Designing a nanobody against a bacterial HEPN domain-containing protein

The target is a bacterial HEPN domain-containing protein: MPAFHEHIAKAQSIERALMNLDDQNADLWDWIAVVAFYAALHWVDAFLATLGRHPLNHRSRGQLVAILPIYGDYVELYVLSRQARYDAGHLERDEAMRARDFLLPQIRQWVQRQISGVP

The starting nanobody, numbered sequentially along its chain, is: DVQLVESGGGLVQPGGSLRLSCAASGDGSRPYRMGWYRQAPGKQRELVATITRSGFISYADSVKGRFTISRDNAKNTVYLQMNSLRPEDTAVYYCNAAAVNRDMDYREYWGQGTLVTVSS

Predicted structure:
């Protein structure tokens, strides 16, 4: 499963980068949410790869995630990441921390439980 | 499409209170994040308060303890209770909504704004 291991490695790489973003810097709060979402995306793609599924866009991935228990967390994290990129305003710090410290870990931990037996 | 209609703005003395309402109507799913932004003359638009579909609430530091955001899901309406108003709260207040459908199409909606003036 090259795609599975590639997605795990990518998710972990993105999480390392996320840890280096200064959360006291208001200019970075929006980017923290964006980076958190893409880490979660690769965790989700790692899980989907164990099912033989390799979505190429947000639409097809969203349809697959819609039947999973993480759907609400995934969509909220997606919305925070889009607000950060498409609105001239900022997220507040607690919104960025929710993305990084709650929503992403909820998705990662669920995925980790699903894939714990995969070599 | 979704339409957002704000109401509740007006002129109030410092220390006074106002309640803003934003009703969402039209085609579309219930928004995942709704909130209030404001723009004073000559300034950038800034976030005031947001509430997500899951009930997570966030406030700008400048309004914490004075403003309360709430949501009536049955009416698809968000409210902003503004207490202890100050002259620096004078701005046009805009309702914002972020919605996502099952195809992950992200859309933002903005109201036309309601003016709040805090003046002696």
């Amino acid at each position: 499963m090259p795609a599975f291991h590639e997605h795990i490695a990518k998710a972990q790489s993105i999480e390392r980068a996320l840890m280096n973003l200064d959360d006291q810097n208001a200019d970075l709060w929006d980017w923290i949410a964006v980076v958190a979402f893409y880490a979660a995306l690769h965790w989700v793609d790692a899980f989907l790869a164990t099912l033989g599924r390799h979505p190429l866009n947000h639409r097809s991935r969203g349809q697959l995630v819609a039947i999973l228990p993480i759907y609400g967390d995934y969509v909220e994290l997606y919305v925070l990441s889009r607000q950060a990129r498409y609105d001239a305003g900022h997220l507040e710090r607690d919104e960025a921390m929710r993305a990084r410290d709650f929503l992403l870990p909820q998705i990662r931990q669920w995925v980790q439980r699903q894939i714990s037996g995969v070599p | 499409d979704v339409q957002l209609v704000e109401s509740g703005g007006g002129l109030v003395q410092p220390g006074g209170s106002l309640r803003l309402s934003c009703a969402a109507s039209g085609d579309g799913s219930r928004p995942y994040r709704m909130g209030w932004y404001r723009q004073a003359p000559g300034k950038q638009r800034e976030l005031v308060a947001t509430i997500t579909r899951s009930g997570f609430i966030s406030y700008a530091d400048s309004v914490k303890g004075r403003f309360t955001i709430s949501r009536d899901n049955a009416k698809n309406t968000v409210y902003l209770q503004m207490n202890s108003l100050r002259p620096e709260d004078t701005a046009v207040y805009y309702c914002n909504a972020a919605a996502v459908n099952r195809d992950m199409d992200y859309r933002e909606y903005w109201g036309q704004g309601t003016l709040v003036t805090v003046s002696s």

Every structure and every effect on binding described here is a computed estimate, presumably reasonable but not measured.

The first variant changes Ala98 to Thr in the binder's CDR3. Of the two, the starting design and this variant, the better predicted binder is the starting design, by a wide margin. Ala98 rests against the target's Gln83, whereas Thr only grazes the target's Val79. The binder's Leu47, Thr50 and Ser58 also lose contacts with the target's acidic patch of Glu92, Asp94 and Glu95, suggesting that a branched side chain here disturbs how the nanobody sits. Ala98 stays.

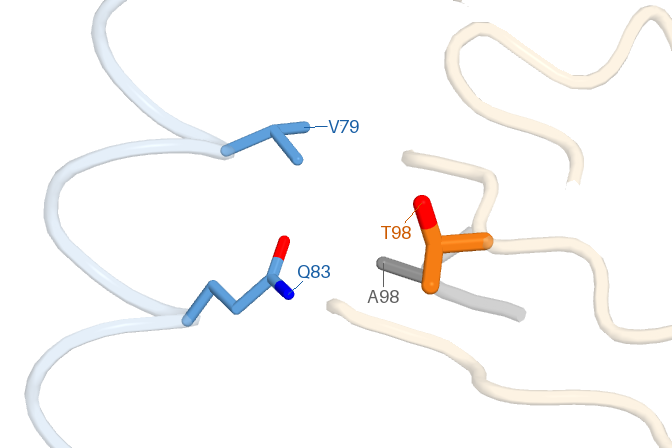
Ala98 to Thr, with the old side chain gray, the new one orange and the target's Val79 and Gln83 blue. Here and below, any dashes link polar atoms that lie close in one sampled model; the text counts only contacts that most of the models share.

The binder is next modified through Arg30 to Thr in CDR1, and its predicted affinity rises. Neither residue makes a lasting contact with the target. A hydrogen bond appears elsewhere, from the binder's Glu108 to the backbone of the target's Asp87, but the contacts do not show how the edit brings that about. This variant becomes the working design.

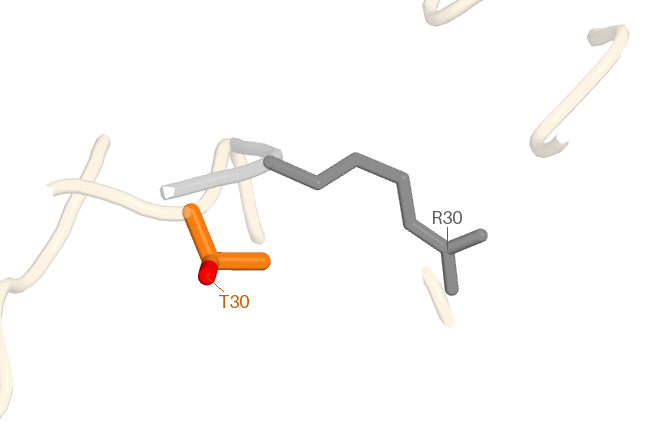
Arg30 to Thr, with no target residue close enough to be drawn.

Here's the takeaway for Ser58 to Arg in CDR2: predicted binding deteriorates sharply. Ser58 hydrogen-bonds to the target's Asp94 and lies against its Glu95. Arg instead forms a salt bridge with the target's Glu92, while the binder's Leu47 loses its contact there and its Thr50 and Thr52 lose hydrogen bonds. A positive charge looks attractive beside an acidic patch, but the long side chain probably spoils the close fit. Ser58 is kept.

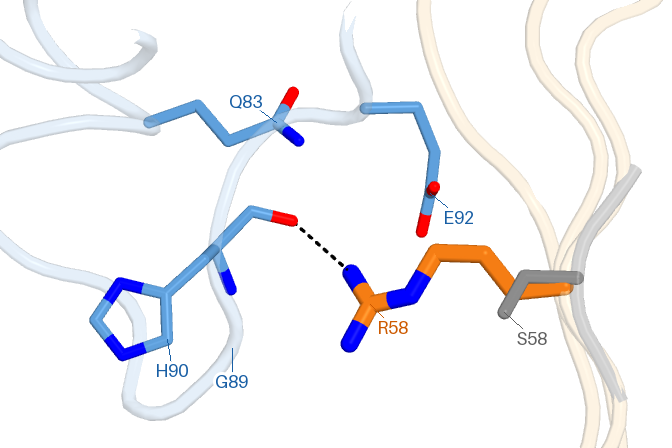
Ser58 to Arg, with the old binder laid onto the new pose near the target's Gln83, His90 and Glu92.

Swap in Arg33 to Leu, Thr52 to Ser and Arg102 to Val, one in each CDR, and the nanobody ends up a weaker predicted binder. Arg33 offers a hydrogen bond to the target's Gln83 and a salt bridge to its Glu95; Leu only brushes Val79 and Gln83. Ser52 fails to keep the hydrogen bond that Thr makes to the target's Glu76, and position 102 stays at the fringe of the target's Gln63. The blame cannot be assigned to one edit, and all three are dropped.

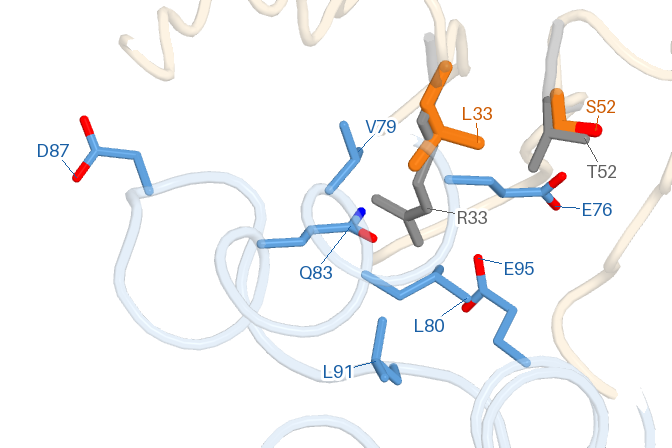
Arg33 to Leu and Thr52 to Ser, near the target's Glu76, Val79, Gln83 and Glu95.

Arg33 to Gly alone leaves the binder's modelled hold looser than the working design's. With no side chain, the position loses its links to the target's Gln83 and Glu95, and the binder's Thr52, Tyr106 and Glu108 lose hydrogen bonds too. An empty space and a more flexible CDR1 could both contribute. The edit is not kept.

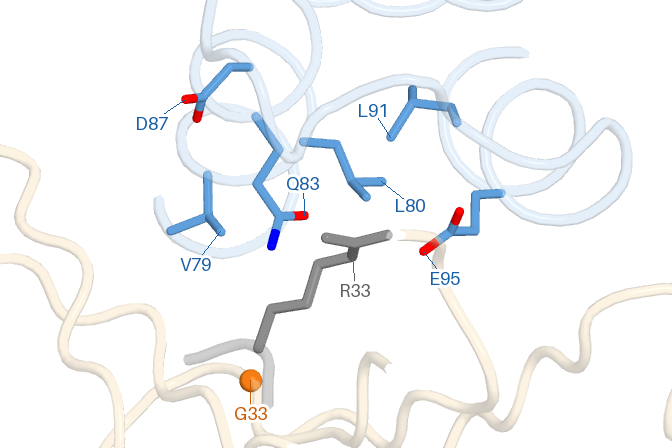
Arg33 to Gly, near the target's Val79, Leu80, Gln83 and Glu95.

Here is the call for Arg102 to Ser in CDR3: predicted binding is flat. Both side chains only skim the target's Gln63, so the length and charge of this arginine seem to add little. The working design is unchanged.

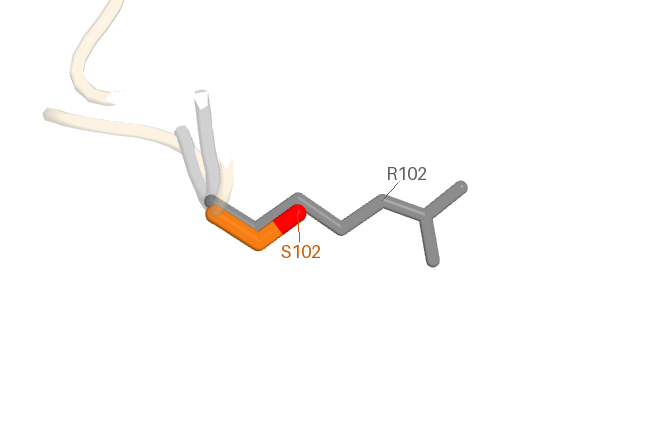
Arg102 to Ser, with no target residue near enough to appear.

The next variant pairs Pro31 to Ile with Tyr32 to Trp in CDR1. Between it and the working design, the better predicted binder is the variant. Position 31 has no steady contact either way. Tyr32 lies against the target's Val75 and Val79, and Trp keeps both while reaching Tyr71 and Gly72 along the same helical surface. The binder's Tyr37 also gains a hydrogen bond to the target's Gln83. The broader ring is a plausible cause, though this pair does not isolate it. Both edits are carried forward.

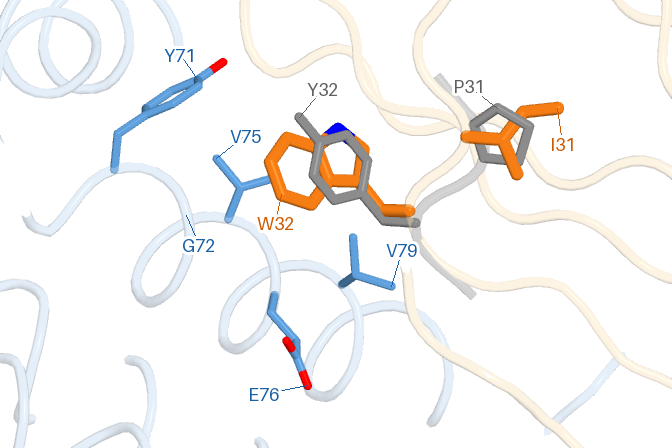
Pro31 to Ile and Tyr32 to Trp, near the target's Tyr71, Gly72, Val75 and Val79.

With Arg107 to Thr the binder is modified in CDR3, and its computed affinity holds steady. Neither residue engages the target consistently, which fits the lack of an effect. Arg107 stays.

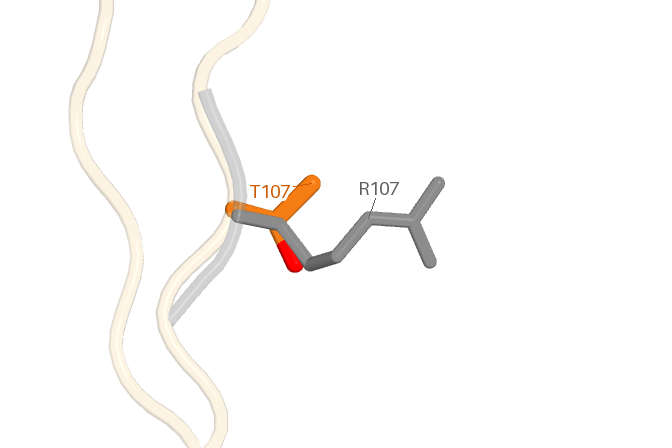
Arg107 to Thr, with no target residue within drawing distance.

The takeaway for Ser54 to Arg and Ser58 to Lys in CDR2, together with Val100 to Tyr in CDR3, is that predicted binding deteriorates badly. In the working design, Ser54 hydrogen-bonds to the target's Glu76 and Arg98, Ser58 to its Asp94, and Val100 sits against its Val75 and Tyr78. The variant cannot be placed reliably on the target, so there are no new contacts to read. Crowding is a reasonable guess, since each edit enlarges a residue already in contact. None is kept.

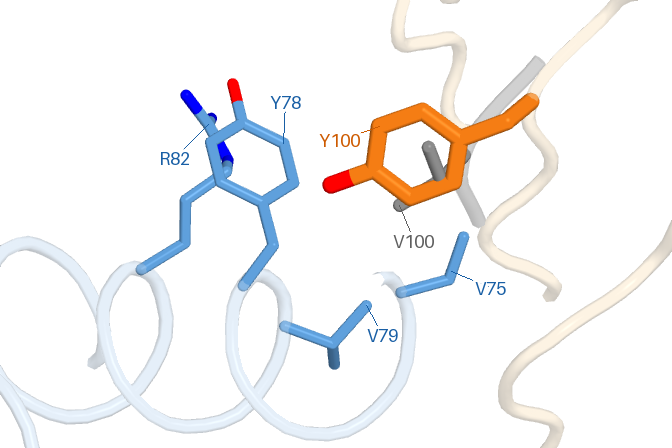
Val100 to Tyr, near the target's Val75, Tyr78, Val79 and Arg82.

Put in Arg33 to Ser in CDR1 and Tyr59 to Phe in CDR2, and the nanobody is expected to bind much like the working design. Ser33 gives up the salt bridge to the target's Glu95 and the hydrogen bond to its Gln83, retaining only faint contact with Val79 and Gln83. Position 59 remains at the edge of the acidic patch. The contacts do not explain why these losses are tolerated here and not with Gly, but the arginine's charge appears dispensable. Neither edit is adopted.

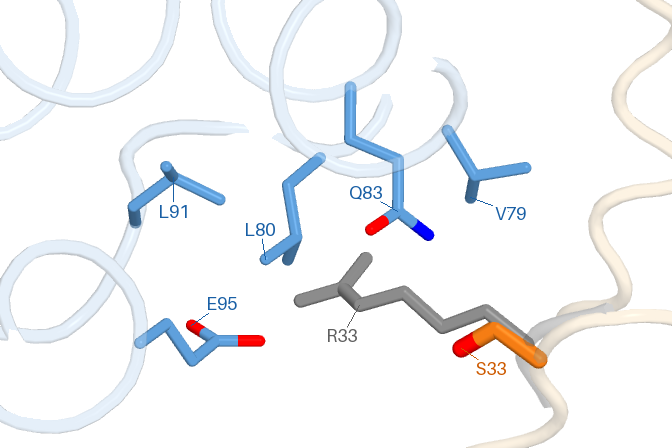
Arg33 to Ser, near the target's Val79, Leu80, Gln83 and Glu95.

Changing Trp32 back to Tyr leaves the predicted grip on the target looser. The smaller ring still covers the target's Val75 and Val79 but no longer reaches Tyr71 and Gly72, and the binder's Arg33 loses its contact with Val79. Because Ile31 is still present, this variant isolates position 32 and supports a benefit from tryptophan itself, probably through the extra surface it buries. Trp32 stays.

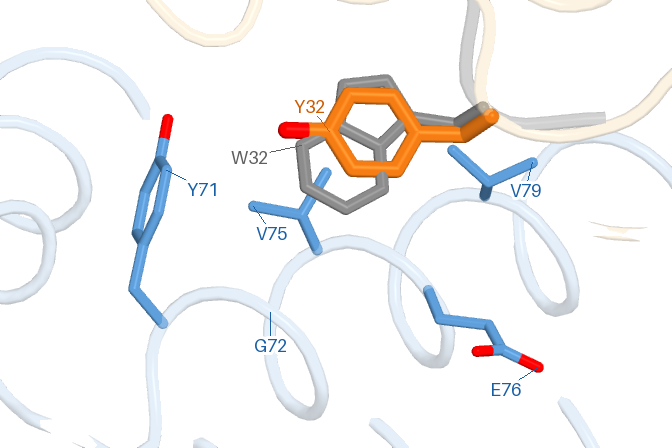
Trp32 to Tyr, near the target's Tyr71, Gly72, Val75 and Val79.

For Tyr106 to Asp in CDR3, the call is that predicted binding is far down. Tyr106 lies across the target's Val79, Arg82 and Tyr86 and hydrogen-bonds to its Gln83. Asp replaces all this with a salt bridge to Arg82. The nanobody shifts, gaining some contacts through CDR1 and CDR2 but pulling its Trp32 off the target's Tyr71 and Gly72. A charge pair seems a poor substitute for a well-seated aromatic ring, and Tyr106 is retained.

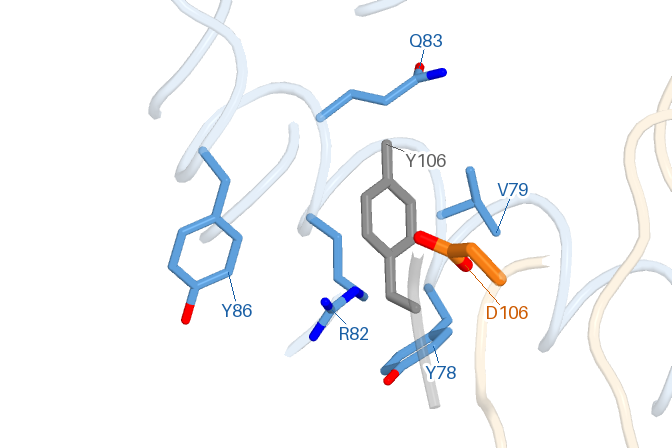
Tyr106 to Asp, near the target's Val79, Arg82, Gln83 and Tyr86.

Another variant combines Arg33 to Lys in CDR1 with Arg53 to Ser and Ser58 to Asn in CDR2. Of the two designs, the working design is predicted to be much the better binder. Lys33 preserves the bonds to the target's Gln83 and Glu95, and position 53 has no stable contact before or after. Asn58 loses the hydrogen bond to the target's Asp94 and leans on Glu92 and Glu95, while the binder's Tyr37, Thr50 and Thr52 lose hydrogen bonds. The resemblance to Ser58 to Arg casts suspicion on position 58 without proving it responsible. The edits are discarded.

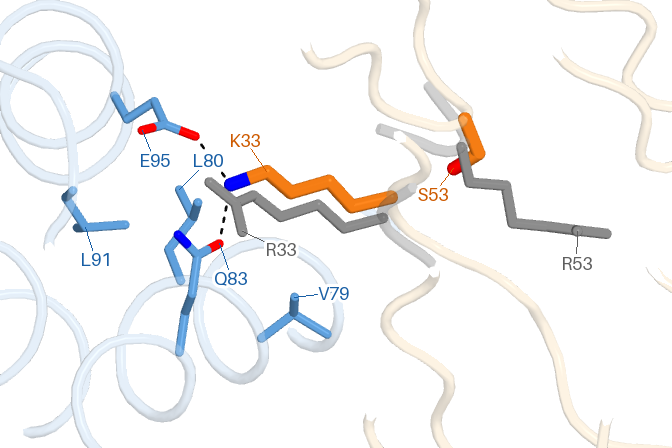
Arg33 to Lys and Arg53 to Ser, near the target's Val79, Gln83 and Glu95.

The binder is then modified through Asp103 to Phe in CDR3, and its predicted affinity stays about level. Asp103 forms a salt bridge with the target's Arg59 and a hydrogen bond with its Gln63; Phe simply rests against Arg59. Those polar bonds may be worth little in competition with water, or the ring's contact may make up for them. The working design keeps Asp103.

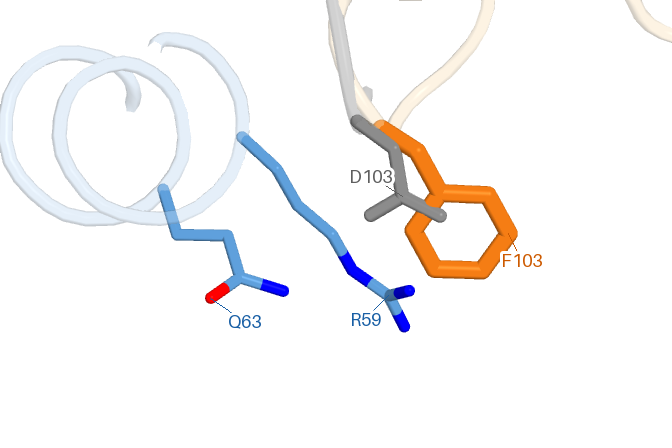
Asp103 to Phe, beside the target's Arg59 and Gln63.

Here's the upshot of Phe56 to Asp with Ser58 to Asn, both in CDR2: modelled binding deteriorates greatly. Phe56 normally covers the target's Asp94, Glu95 and Arg98, with Ser58 bonded to Asp94 alongside. No dependable bound arrangement emerges for the variant. Losing the ring and adding a negative charge beside acidic residues is probably unfavorable, but Asn58 has already appeared in a much poorer variant, so either edit could be responsible. Both are dropped.

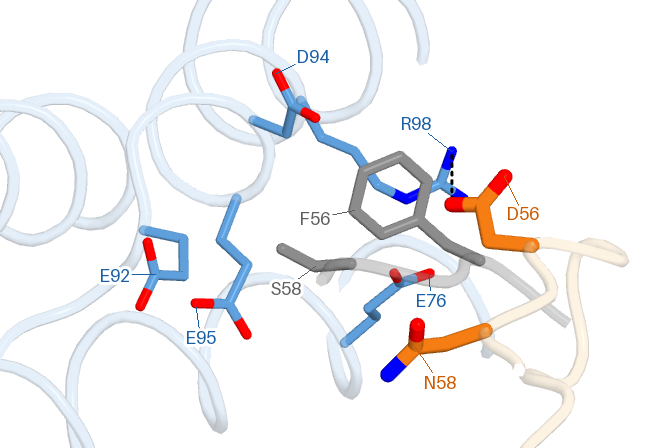
Phe56 to Asp and Ser58 to Asn, near the target's Glu92, Asp94, Glu95 and Arg98.

Swap in Gly28 to Ile and Arg33 to Ile in CDR1, plus Thr52 to Ala in CDR2, and the nanobody ends up a stronger predicted binder. Position 28 makes no steady contact in either form. Ile33 trades arginine's polar bonds for hydrophobic contact with the target's Val79 and Leu80, and Ala52 gives up the hydrogen bond to its Glu76. Elsewhere, the binder's framework Lys64 gains a salt bridge to the target's Asp94, and its Ala98 settles against Gln83. The gain comes despite lost hydrogen bonds from the binder's Tyr37, Ser58 and Asp103, and despite its Asp61 approaching the target's like-charged Glu92. Isoleucine's shape may suit this spot better than leucine's, though neither is tested alone. All three edits are carried forward.

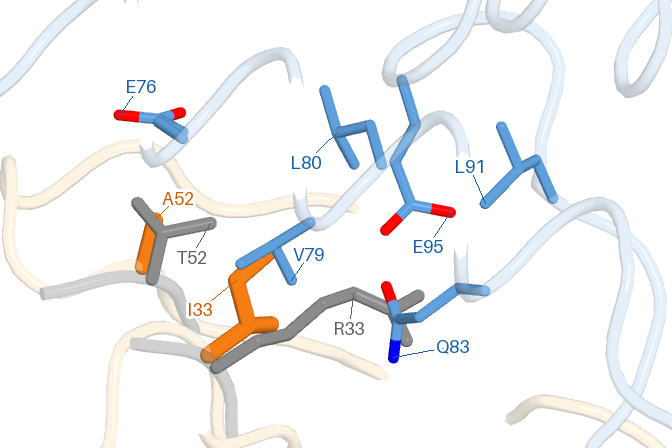
Arg33 to Ile and Thr52 to Ala, near the target's Glu76, Val79, Leu80 and Gln83.

That variant is the best design overall, with a confidently modelled interface and far better predicted binding than the start. It carries Ile28, Thr30, Ile31, Trp32, Ile33 and Ala52, and its sequence is: DVQLVESGGGLVQPGGSLRLSCAASGDISTIWIMGWYRQAPGKQRELVATIARSGFISYADSVKGRFTISRDNAKNTVYLQMNSLRPEDTAVYYCNAAAVNRDMDYREYWGQGTLVTVSS

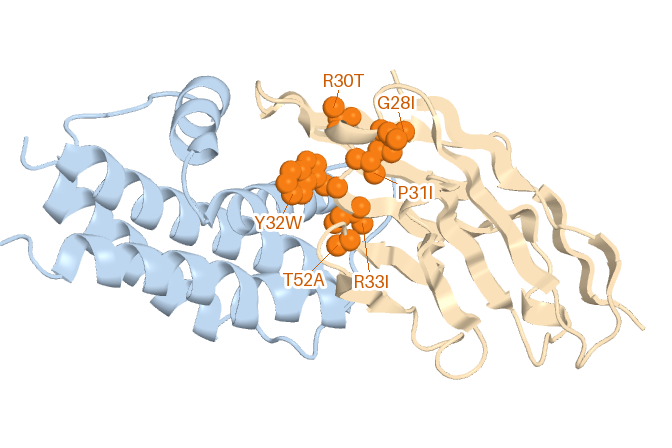
The whole final complex, with the target pale blue, the binder pale orange and the side chains that differ from the start as orange spheres.

For this target, the predictions favor aromatic and hydrophobic cover along the surface from its Tyr71 to Tyr86. The clearest evidence is for the binder's Trp32 and Tyr106, with a small Ala at position 98. The binder's Val100 and Met104 extend that cover around the target's Tyr78, although neither is edited on its own. Binder position 33 need not be charged: Ile against the target's Val79 and Leu80 belongs to the best combination, while Gly is unfavorable. Binder positions 102, 103 and 107 tolerate the replacements tried.

Around the target's Asp94, Glu95 and Arg98, the predictions favor the binder's Phe56 flanked by small polar residues, namely Thr50, Ser54 and Ser58. They argue against enlarging position 58, since every variant that does so fares much worse, and against Thr at 98. They also argue against giving up a close fit to gain a salt bridge, as both Arg58 and Asp106 find an oppositely charged partner on the target and still lose a great deal of predicted affinity.